# Side-chain substitutions in a nanobody against a MADF domain protein

The target was a MADF domain-containing protein from Spiruromorpha, possibly represented here by a single domain. The binding site lay mainly on its helices and offered a mixture of aromatic, aliphatic and charged side chains. The binder was a nanobody of 122 residues.

Target sequence: MAVRNTYTERDERLMWEHVFERLQIGDEAAYKPKGLKLWEDFEATGRTNKTASSLATHFRKAMYDHIEEAKLSMEQQLYIANQLSLPLSKRQQKT

Starting nanobody: QVQLQESGGGLVQAGGSLRLSCAAAGRTSSILSMGWFRQAPGKEREFVGTMFWSSGSTYYADSVKGRFIISRDNAKNTVYLQMNSLKPEDTAVYYCAAALILGTSGRPKNYWGQGTQVTVSS

The two are predicted to dock like this:
């Protein structure tokens, strides 16, 4: 494993799953997913060795605008996109 | 507004089963999903599972996957939670929740039931 702190597909899947679950519970932090609070909560779960600041930065820069690339079902992607008013790809709209 | 009514909670021995029901009444035409959450004393409310209403697809928390089954009766706007192989750690108040898309707000409105107690004795 490289010494540098990198994000894997598993890391990103768990982060998106966290967003999905917190939206389902109605957690206000999940409606501001580029903010720090949501990721402080994720860090506290112990499912990751990354800091909340790192998580928030990675989500904002690499994940937020790419819901269609999330390793989630199409229905989960559509749910998140609808809740957060994210644009849907042509492919997402077909299913 | 939507009203949610849970039923079916109770006391059961470990290894046993219970089936919870949740009926939705009121403005039910825009239901996106219905599902189940639970809260044990001193803990945060935790996601158990949900069913997307149009497809019937279900998603479960890892802690209950393979033991709990969500099903539905579309005609009654009712969702069920069949809980099998119950463990003492499943002891909690179980809440039904519905997400509805209302108006042009862009955010679904979540509605919660009153909760029903499930107690699993060892």
């Amino acid at each position: 494993m490289a010494v540098r702190n990198t994000y894997t597909e598993r890391d990103e899947r768990l982060m998106w799953e966290h967003v999905f679950e917190r939206l389902q519970i109605g957690d206000e932090a999940a409606y501001k997913p580029k903010g720090l609070k949501l990721w402080e909560d994720f860090e506290a779960t112990g499912r990751t060795n990354k800091t909340a600041s790192s998580l928030a930065t990675h989500f904002r820069k690499a994940m937020y605008d790419h819901i269609e690339e999330a390793k989630l079902s199409m229905e989960q992607q559509l749910y998140i996109a609808n809740q957060l008013s994210l644009p849907l790809s042509k492919r997402q709209q077909k299913t | 507004q939507v009203q949610l009514q849970e039923s079916g909670g109770g006391l059961v021995q470990a290894g046993g089963s219970l089936r919870l029901s949740c009926a939705a009444a009121g403005r039910t035409s825009s239901i996106l999903s219905m599902g189940w959450f639970r809260q044990a004393p001193g803990k945060e409310r935790e996601f158990v599972g949900t069913m997307f209403w149009s497809s019937g697809s279900t998603y479960y928390a890892d802690s209950v996957k393979g033991r709990f089954i969500i099903s539905r009766d579309n005609a009654k706007n009712t969702v069920y939670l069949q809980m099998n192989s119950l463990k003492p750690e499943d002891t909690a108040v179980y809440y039904c929740a519905a997400a509805l898309i209302l108006g042009t707000s862009g955010r679904p409105k979540n509605y919660w039931g009153q909760g029903t107690q499930v107690t699993v004795s060892s």

Residues are numbered sequentially along each chain, without an antibody numbering scheme. All structures and effects on binding were computed, so they are plausible estimates rather than measurements. Each mutant was made from, and compared with, the working design: the best so far, which was replaced only when a mutant surpassed it.

## 1. Y59F

Tyr59, in the binder's CDR2, lay against the target's Phe20 and Gln76 and hydrogen-bonded to its Ser73. The Y59F mutant was predicted to bind on a par with the working design and was not kept. Phe59 retained only the Gln76 contact, and binder Thr50 lost touch with target Gln24. The hydroxyl's bond therefore seemed dispensable.

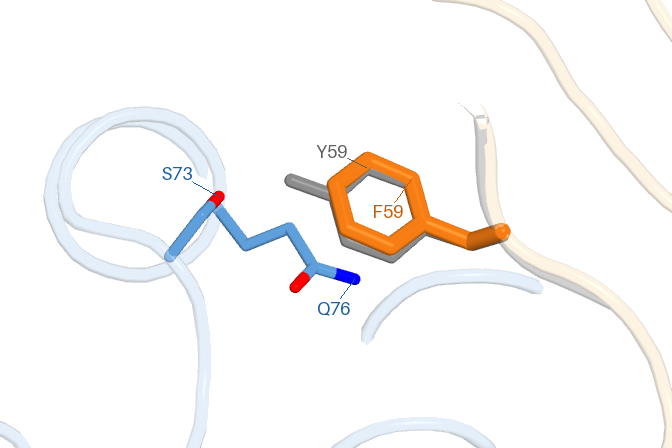
Y59F near target Ser73 and Gln76, with the old binder laid onto the new pose and the old side chain gray, the new one orange and target residues blue. Only one of the repeated predictions is pictured each time, with dashes for its possible hydrogen bonds; only those that persist from model to model count as bonds in the text.

## 2. F52I

Phe52, also in CDR2, sat among the target's Phe20, Glu75 and Tyr79. In the F52I mutant, the predicted interaction was weakened, and no reliable binding arrangement emerged. Isoleucine is hydrophobic too, but its shorter, branched shape probably could not replace a flat ring between aromatic neighbors.

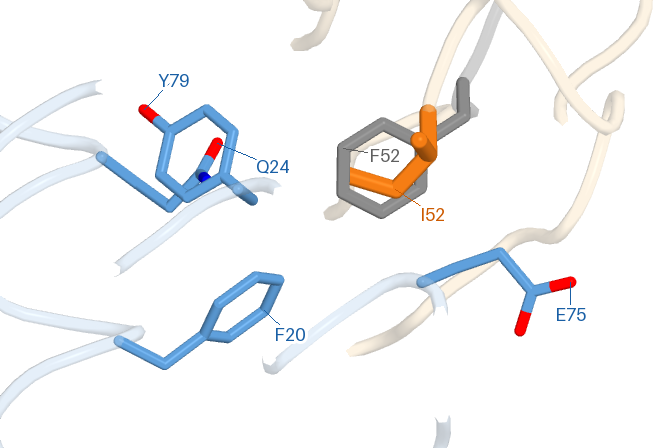
F52I with target Phe20, Gln24, Glu75 and Tyr79.

## 3. Y59G

This substitution removed the binder side chain that met target Phe20, Ser73 and Gln76. The modelled mutant looked like a large step backward and could not be placed on the target with confidence. Glycine presumably left that surface uncovered and may also have loosened the binder's backbone.

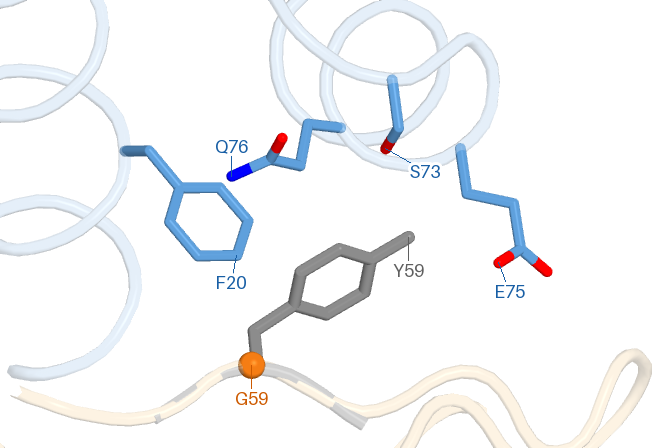
Y59G laid onto the earlier pose, with target Phe20, Ser73, Glu75 and Gln76.

## 4. F52Y

Here a hydroxyl was added to the binder ring contacting target Phe20, Glu75 and Tyr79. For this binder, F52Y was predicted to hinder binding severely, and the complex was poorly defined. The hydroxyl may have been crowded, or buried without a partner. Aromatic character alone was apparently insufficient.

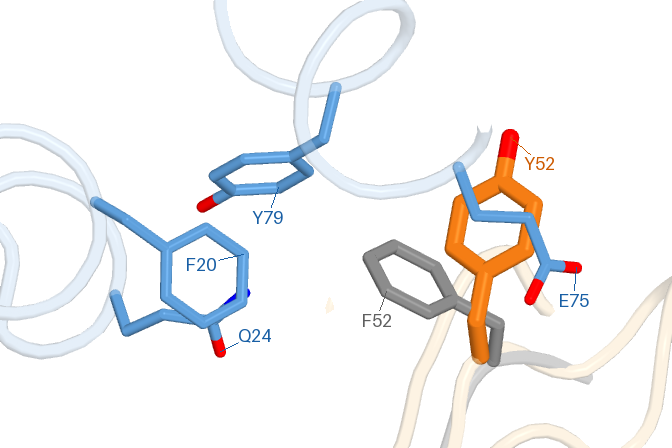
F52Y laid onto the earlier pose, with target Phe20, Gln24, Glu75 and Tyr79.

## 5. R107A and N110R

In CDR3, Arg107 formed a salt bridge with target Glu28 and rested against Tyr31, while Asn110 grazed target Leu23, Gln24 and Gly26. Under these substitutions, the interface was expected to become much weaker. No dependable pose was found. Removing the charge pair, crowding position 110, or both could have been responsible.

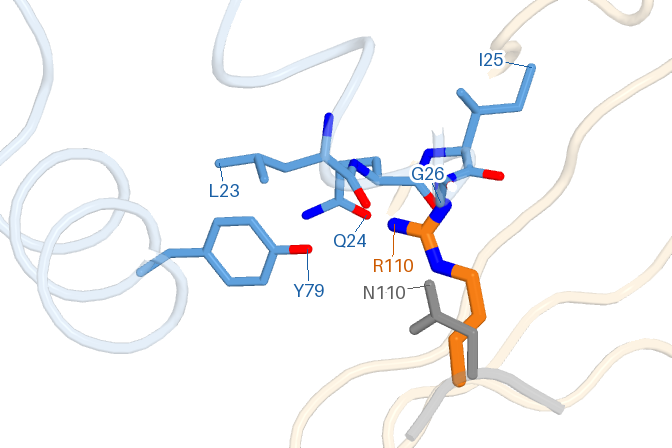
N110R laid onto the earlier pose, with target Leu23, Gln24, Ile25, Gly26 and Tyr79.

## 6. P108F

Pro108 of CDR3 touched target Gln83. When P108F was introduced, predicted binding was essentially unchanged, and proline was retained. The new ring met target Tyr79 and Asn82, and its backbone hydrogen-bonded to Asn82. Binder Phe47 also reached target Phe20. However, binder Leu32 and Phe52 lost Tyr79, and Thr50 lost Gln24, so gains and losses probably cancelled.

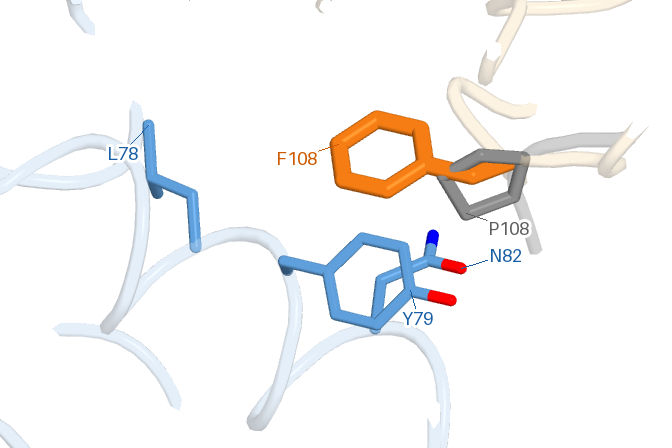
P108F with target Leu78, Tyr79 and Asn82, the old binder laid onto the new pose.

## 7. S33I

Ser33, in CDR1, made only glancing contact with target Gln24. The S33I mutant was predicted to bind more strongly and became the working design. Ile33 reached target Tyr79, suggesting that the larger nonpolar side chain filled space that serine had left open beside the ring.

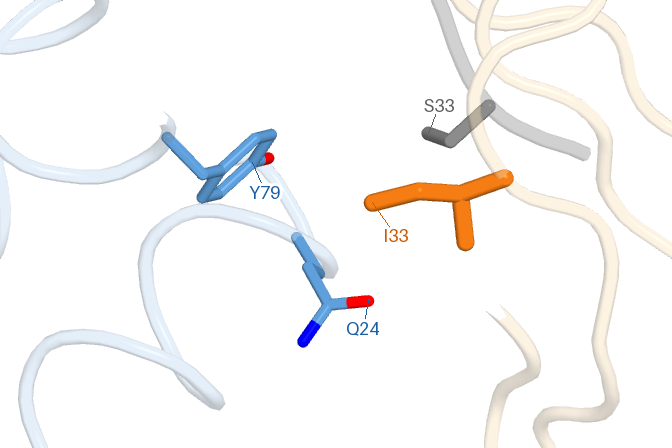
S33I with target Gln24 and Tyr79.

## 8. Y59N

Binder Tyr59 still contacted target Phe20, Gln76 and Ser73. In the Y59N mutant, the computed interaction was preserved without improvement, so tyrosine stayed. Asn59 touched Phe20 and hydrogen-bonded to Gln76, while binder Pro108 gained contact with target Tyr79. Given the glycine result, this position seemed to need a side chain, though not necessarily a ring.

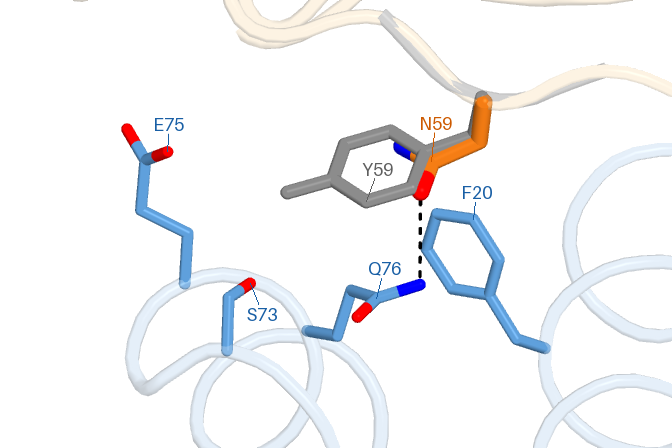
Y59N with target Phe20, Ser73, Glu75 and Gln76.

## 9. R107F

In the current working design, binder Arg107 leaned on target Tyr31 without a steady salt bridge. The modelled R107F mutant looked like a step backward. Phe107 left Tyr31 and merely brushed target Gln83, and a salt bridge between binder Asp62 and target Arg47 disappeared. A rigid, neutral ring probably could not imitate arginine's long, charged reach.

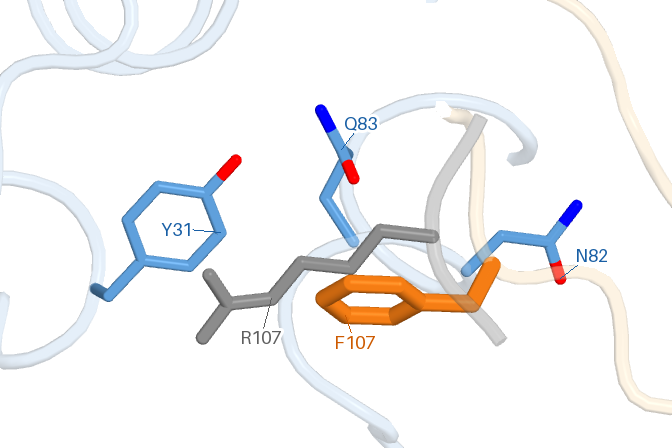
R107F with target Tyr31, Asn82 and Gln83.

## 10. I33S and N110Y

Binder Ile33 contacted target Tyr79, and Asn110 lightly touched target Gln24. For this binder, the pair was predicted to hinder binding greatly, leaving its placement uncertain. Restoring serine undid an earlier gain, and tyrosine may have been too bulky at 110, but their shares could not be separated.

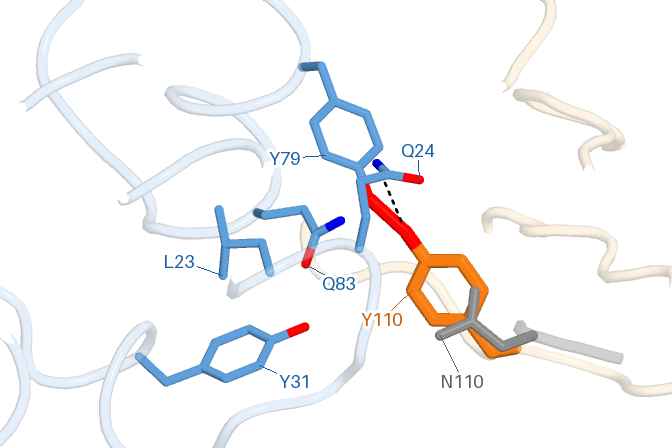
N110Y with target Leu23, Gln24, Tyr31, Tyr79 and Gln83.

## 11. F52I and S54F

Binder Phe52 now touched target Phe20, Glu75, Gln76 and Tyr79, while nearby Ser54 skimmed Glu75. Under these substitutions, the computed interface became far weaker and had no trustworthy geometry. F52I had already been unfavorable alone, and a ring at 54 evidently did not compensate.

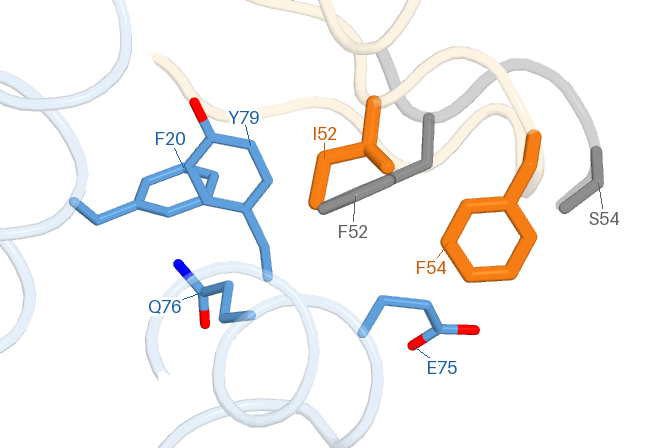
F52I and S54F with target Phe20, Glu75, Gln76 and Tyr79.

## 12. L32S and S57V

Leu32 of CDR1 lay against target Tyr79, and Ser57 of CDR2 hydrogen-bonded to target Glu75. When both were replaced, predicted binding was weakened. Ser32 made no lasting contact, and Val57 touched Glu75 but had no hydroxyl to offer it.

Elsewhere, binder Ser55 lost its bond to Glu75, binder Arg45 left target Ile25, and Tyr59 traded its Ser73 bond for contact with target Glu17. Either the lost nonpolar cover or the lost hydrogen bonds could explain the decline.

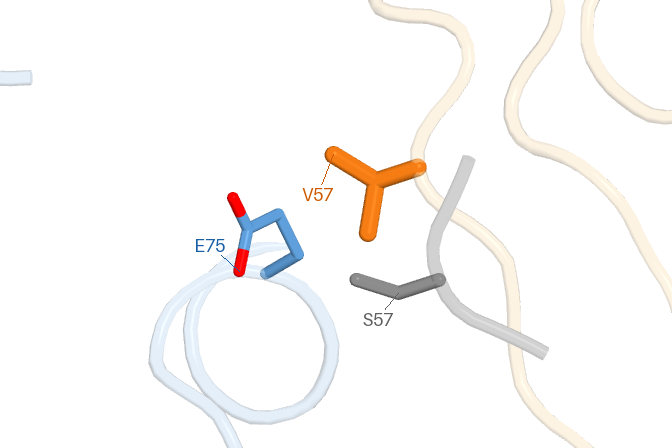
S57V beside target Glu75.

## 13. Y59F and A99Q

Binder Tyr59 met target Phe20, Gln76 and Ser73, whereas Ala99, in CDR3, had no steady partner. This mutant was predicted to bind far more strongly and became the working design, carrying both substitutions forward.

Phe59 kept Phe20 and Gln76, while Gln99 hydrogen-bonded to target Tyr79 and the backbone of Leu23. Binder Asn110 gained target Ile25, although the binder's framework lost contacts from Phe37 to Gln24, Glu44 to Arg22 and Arg45 to Ile25. Because Y59F had been neutral earlier, the new amide was the likelier source of the gain, though A99Q was never tested alone.

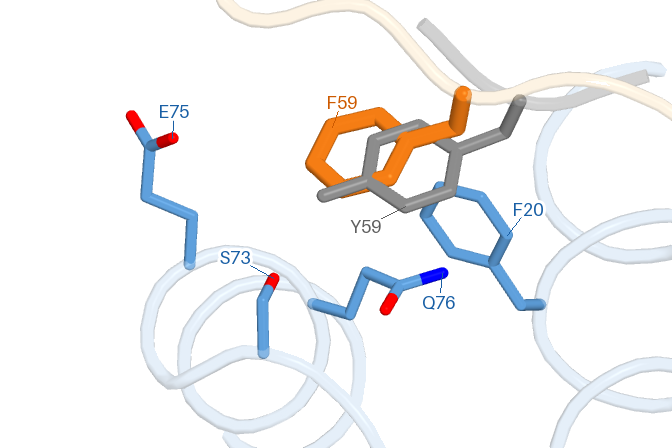
Y59F with target Phe20, Ser73, Glu75 and Gln76.

## 14. F59N and N110T

Binder Phe59 rested against target Phe20 and Gln76, and Asn110 against target Ile25. In this mutant, the predicted interaction was strengthened, and both substitutions entered the working design.

Each new residue kept those contacts and added a hydrogen bond, Asn59 to Gln76 and Thr110 to the backbone of target Gln24. Binder Gln99 also bonded to that backbone, Phe52 regained Gln76, and Ile33 shifted from Tyr79 to Phe20. The added polar pairings plausibly helped, but neither substitution could be credited separately.

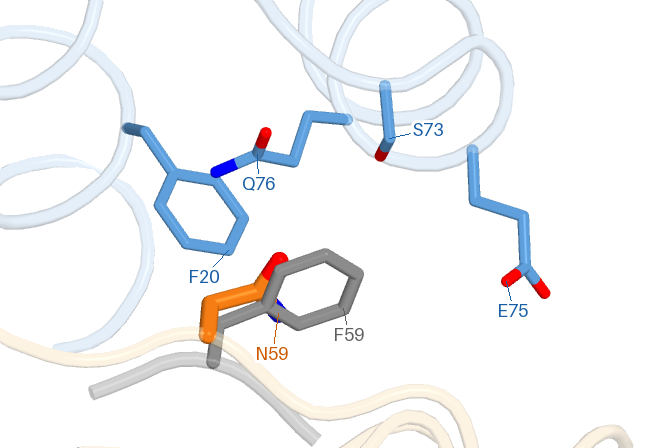
F59N with target Phe20, Ser73, Glu75 and Gln76.

## 15. L32N and F52Y

Binder Leu32 and Phe52 both contacted target Tyr79, with Phe52 also meeting Phe20, Glu75 and Gln76. The modelled mutant looked like a major setback, with no convincing docked arrangement. F52Y had been very damaging alone and may have been sufficient, leaving the effect of Asn32 unknown.

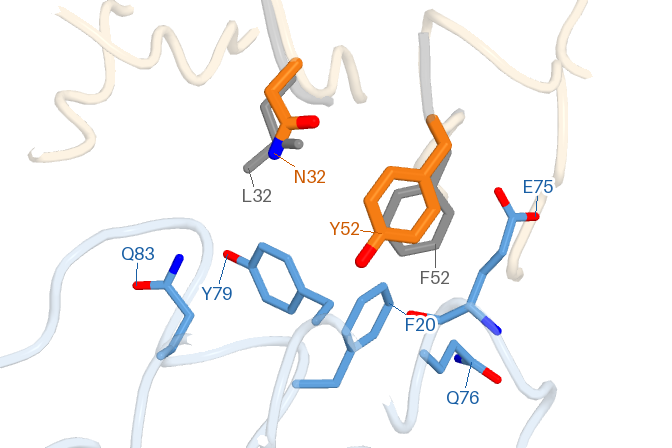
F52Y and L32N laid onto the earlier pose, with target Phe20, Glu75, Gln76, Tyr79 and Gln83.

## 16. F52H and R107H

Binder Phe52 occupied the patch around target Phe20 and Tyr79, while Arg107 again paired with target Glu28 and touched Tyr31. For this binder, the two histidines were predicted to hinder binding sharply, and the pose was unresolved. Histidine is more polar than phenylalanine, and shorter than arginine and mostly uncharged, so either change could have mattered.

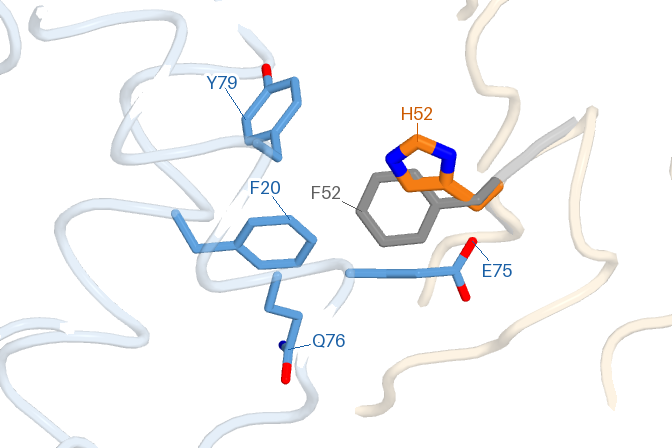
F52H laid onto the earlier pose, with target Phe20, Glu75, Gln76 and Tyr79.

## 17. Q99N and R107K

Binder Gln99 lay along target Gln24 and hydrogen-bonded to Tyr79 and the backbones of Leu23 and Gln24. Arg107 engaged target Glu28 and Tyr31. Under these conservative substitutions, the interface was expected to become much weaker.

Asn99 held only Tyr79, and Lys107 only Tyr31. Binder Asp62 lost a salt bridge to target Arg13, while Ile33 regained Tyr79 and Glu44 regained Arg22. Both replacements were shorter and probably fell short of their partners, although their individual costs were unknown.

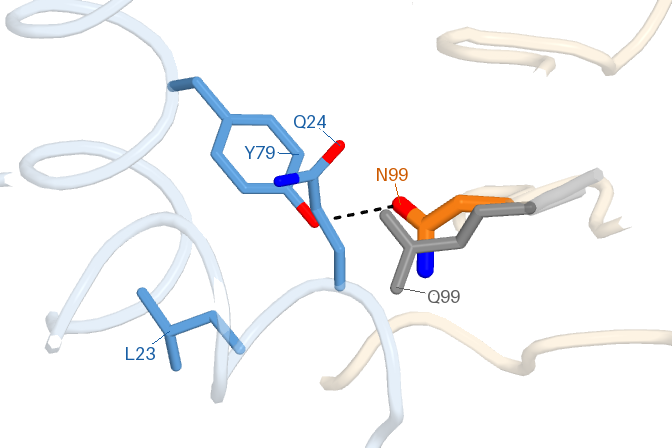
Q99N with target Leu23, Gln24 and Tyr79.

## 18. F52H and R107W

These substitutions replaced binder Phe52, beside target Phe20, Glu75, Gln76 and Tyr79, and Arg107, beside target Glu28 and Tyr31. When they were introduced, predicted binding was greatly weakened, and no credible complex emerged. Tryptophan could not form the salt bridge, but the polar ring at 52 was an equally plausible cause.

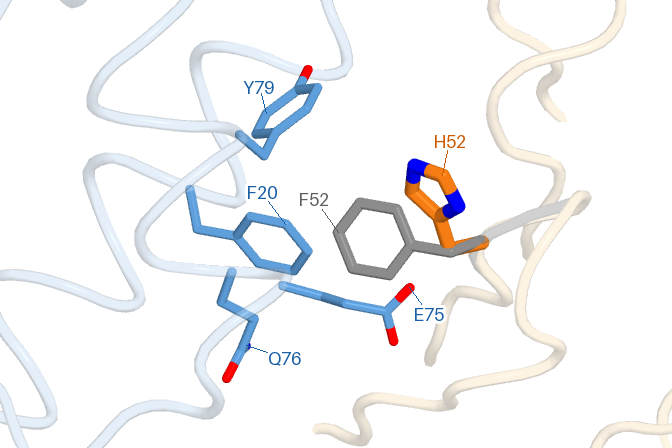
F52H laid onto the earlier pose, with target Phe20, Glu75, Gln76 and Tyr79.

## What the predictions favored

The best design was mutant 14, which differed from the start by S33I, Y59N, A99Q and N110T. It had a confidently modelled interface and was predicted to bind far better than the starting nanobody.

Final sequence: QVQLQESGGGLVQAGGSLRLSCAAAGRTSSILIMGWFRQAPGKEREFVGTMFWSSGSTNYADSVKGRFIISRDNAKNTVYLQMNSLKPEDTAVYYCAAQLILGTSGRPKTYWGQGTQVTVSS

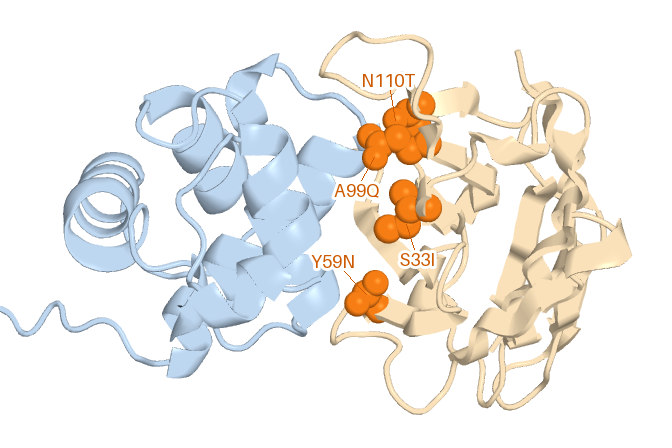
The final complex, with the target pale blue, the binder pale orange and side chains that differ from the start as orange spheres.

The predictions favored nonpolar cover over the target's Phe20 and Tyr79, supplied by phenylalanine at binder position 52, isoleucine at 33 and leucine at 32. Framework Phe47 added contact with Phe20, while Phe37 and Trp112 covered target Ile25.

Around this core, they favored polar side chains of the appropriate length. Glutamine at 99 linked target Tyr79 to the Leu23 and Gln24 backbone, and threonine at 110 also bonded to Gln24. Serines at 55 and 57 served target Glu75, and arginine at 107 spanned Glu28 and Tyr31. Position 59 accepted tyrosine, phenylalanine or asparagine, and 108 accepted proline or phenylalanine.

The clearest changes to avoid were isoleucine or tyrosine at 52, glycine at 59 and phenylalanine at 107. Bulky residues at 110, shortening at 99, polar residues at 32 and valine at 57 were also disfavored, though only in combination with other substitutions.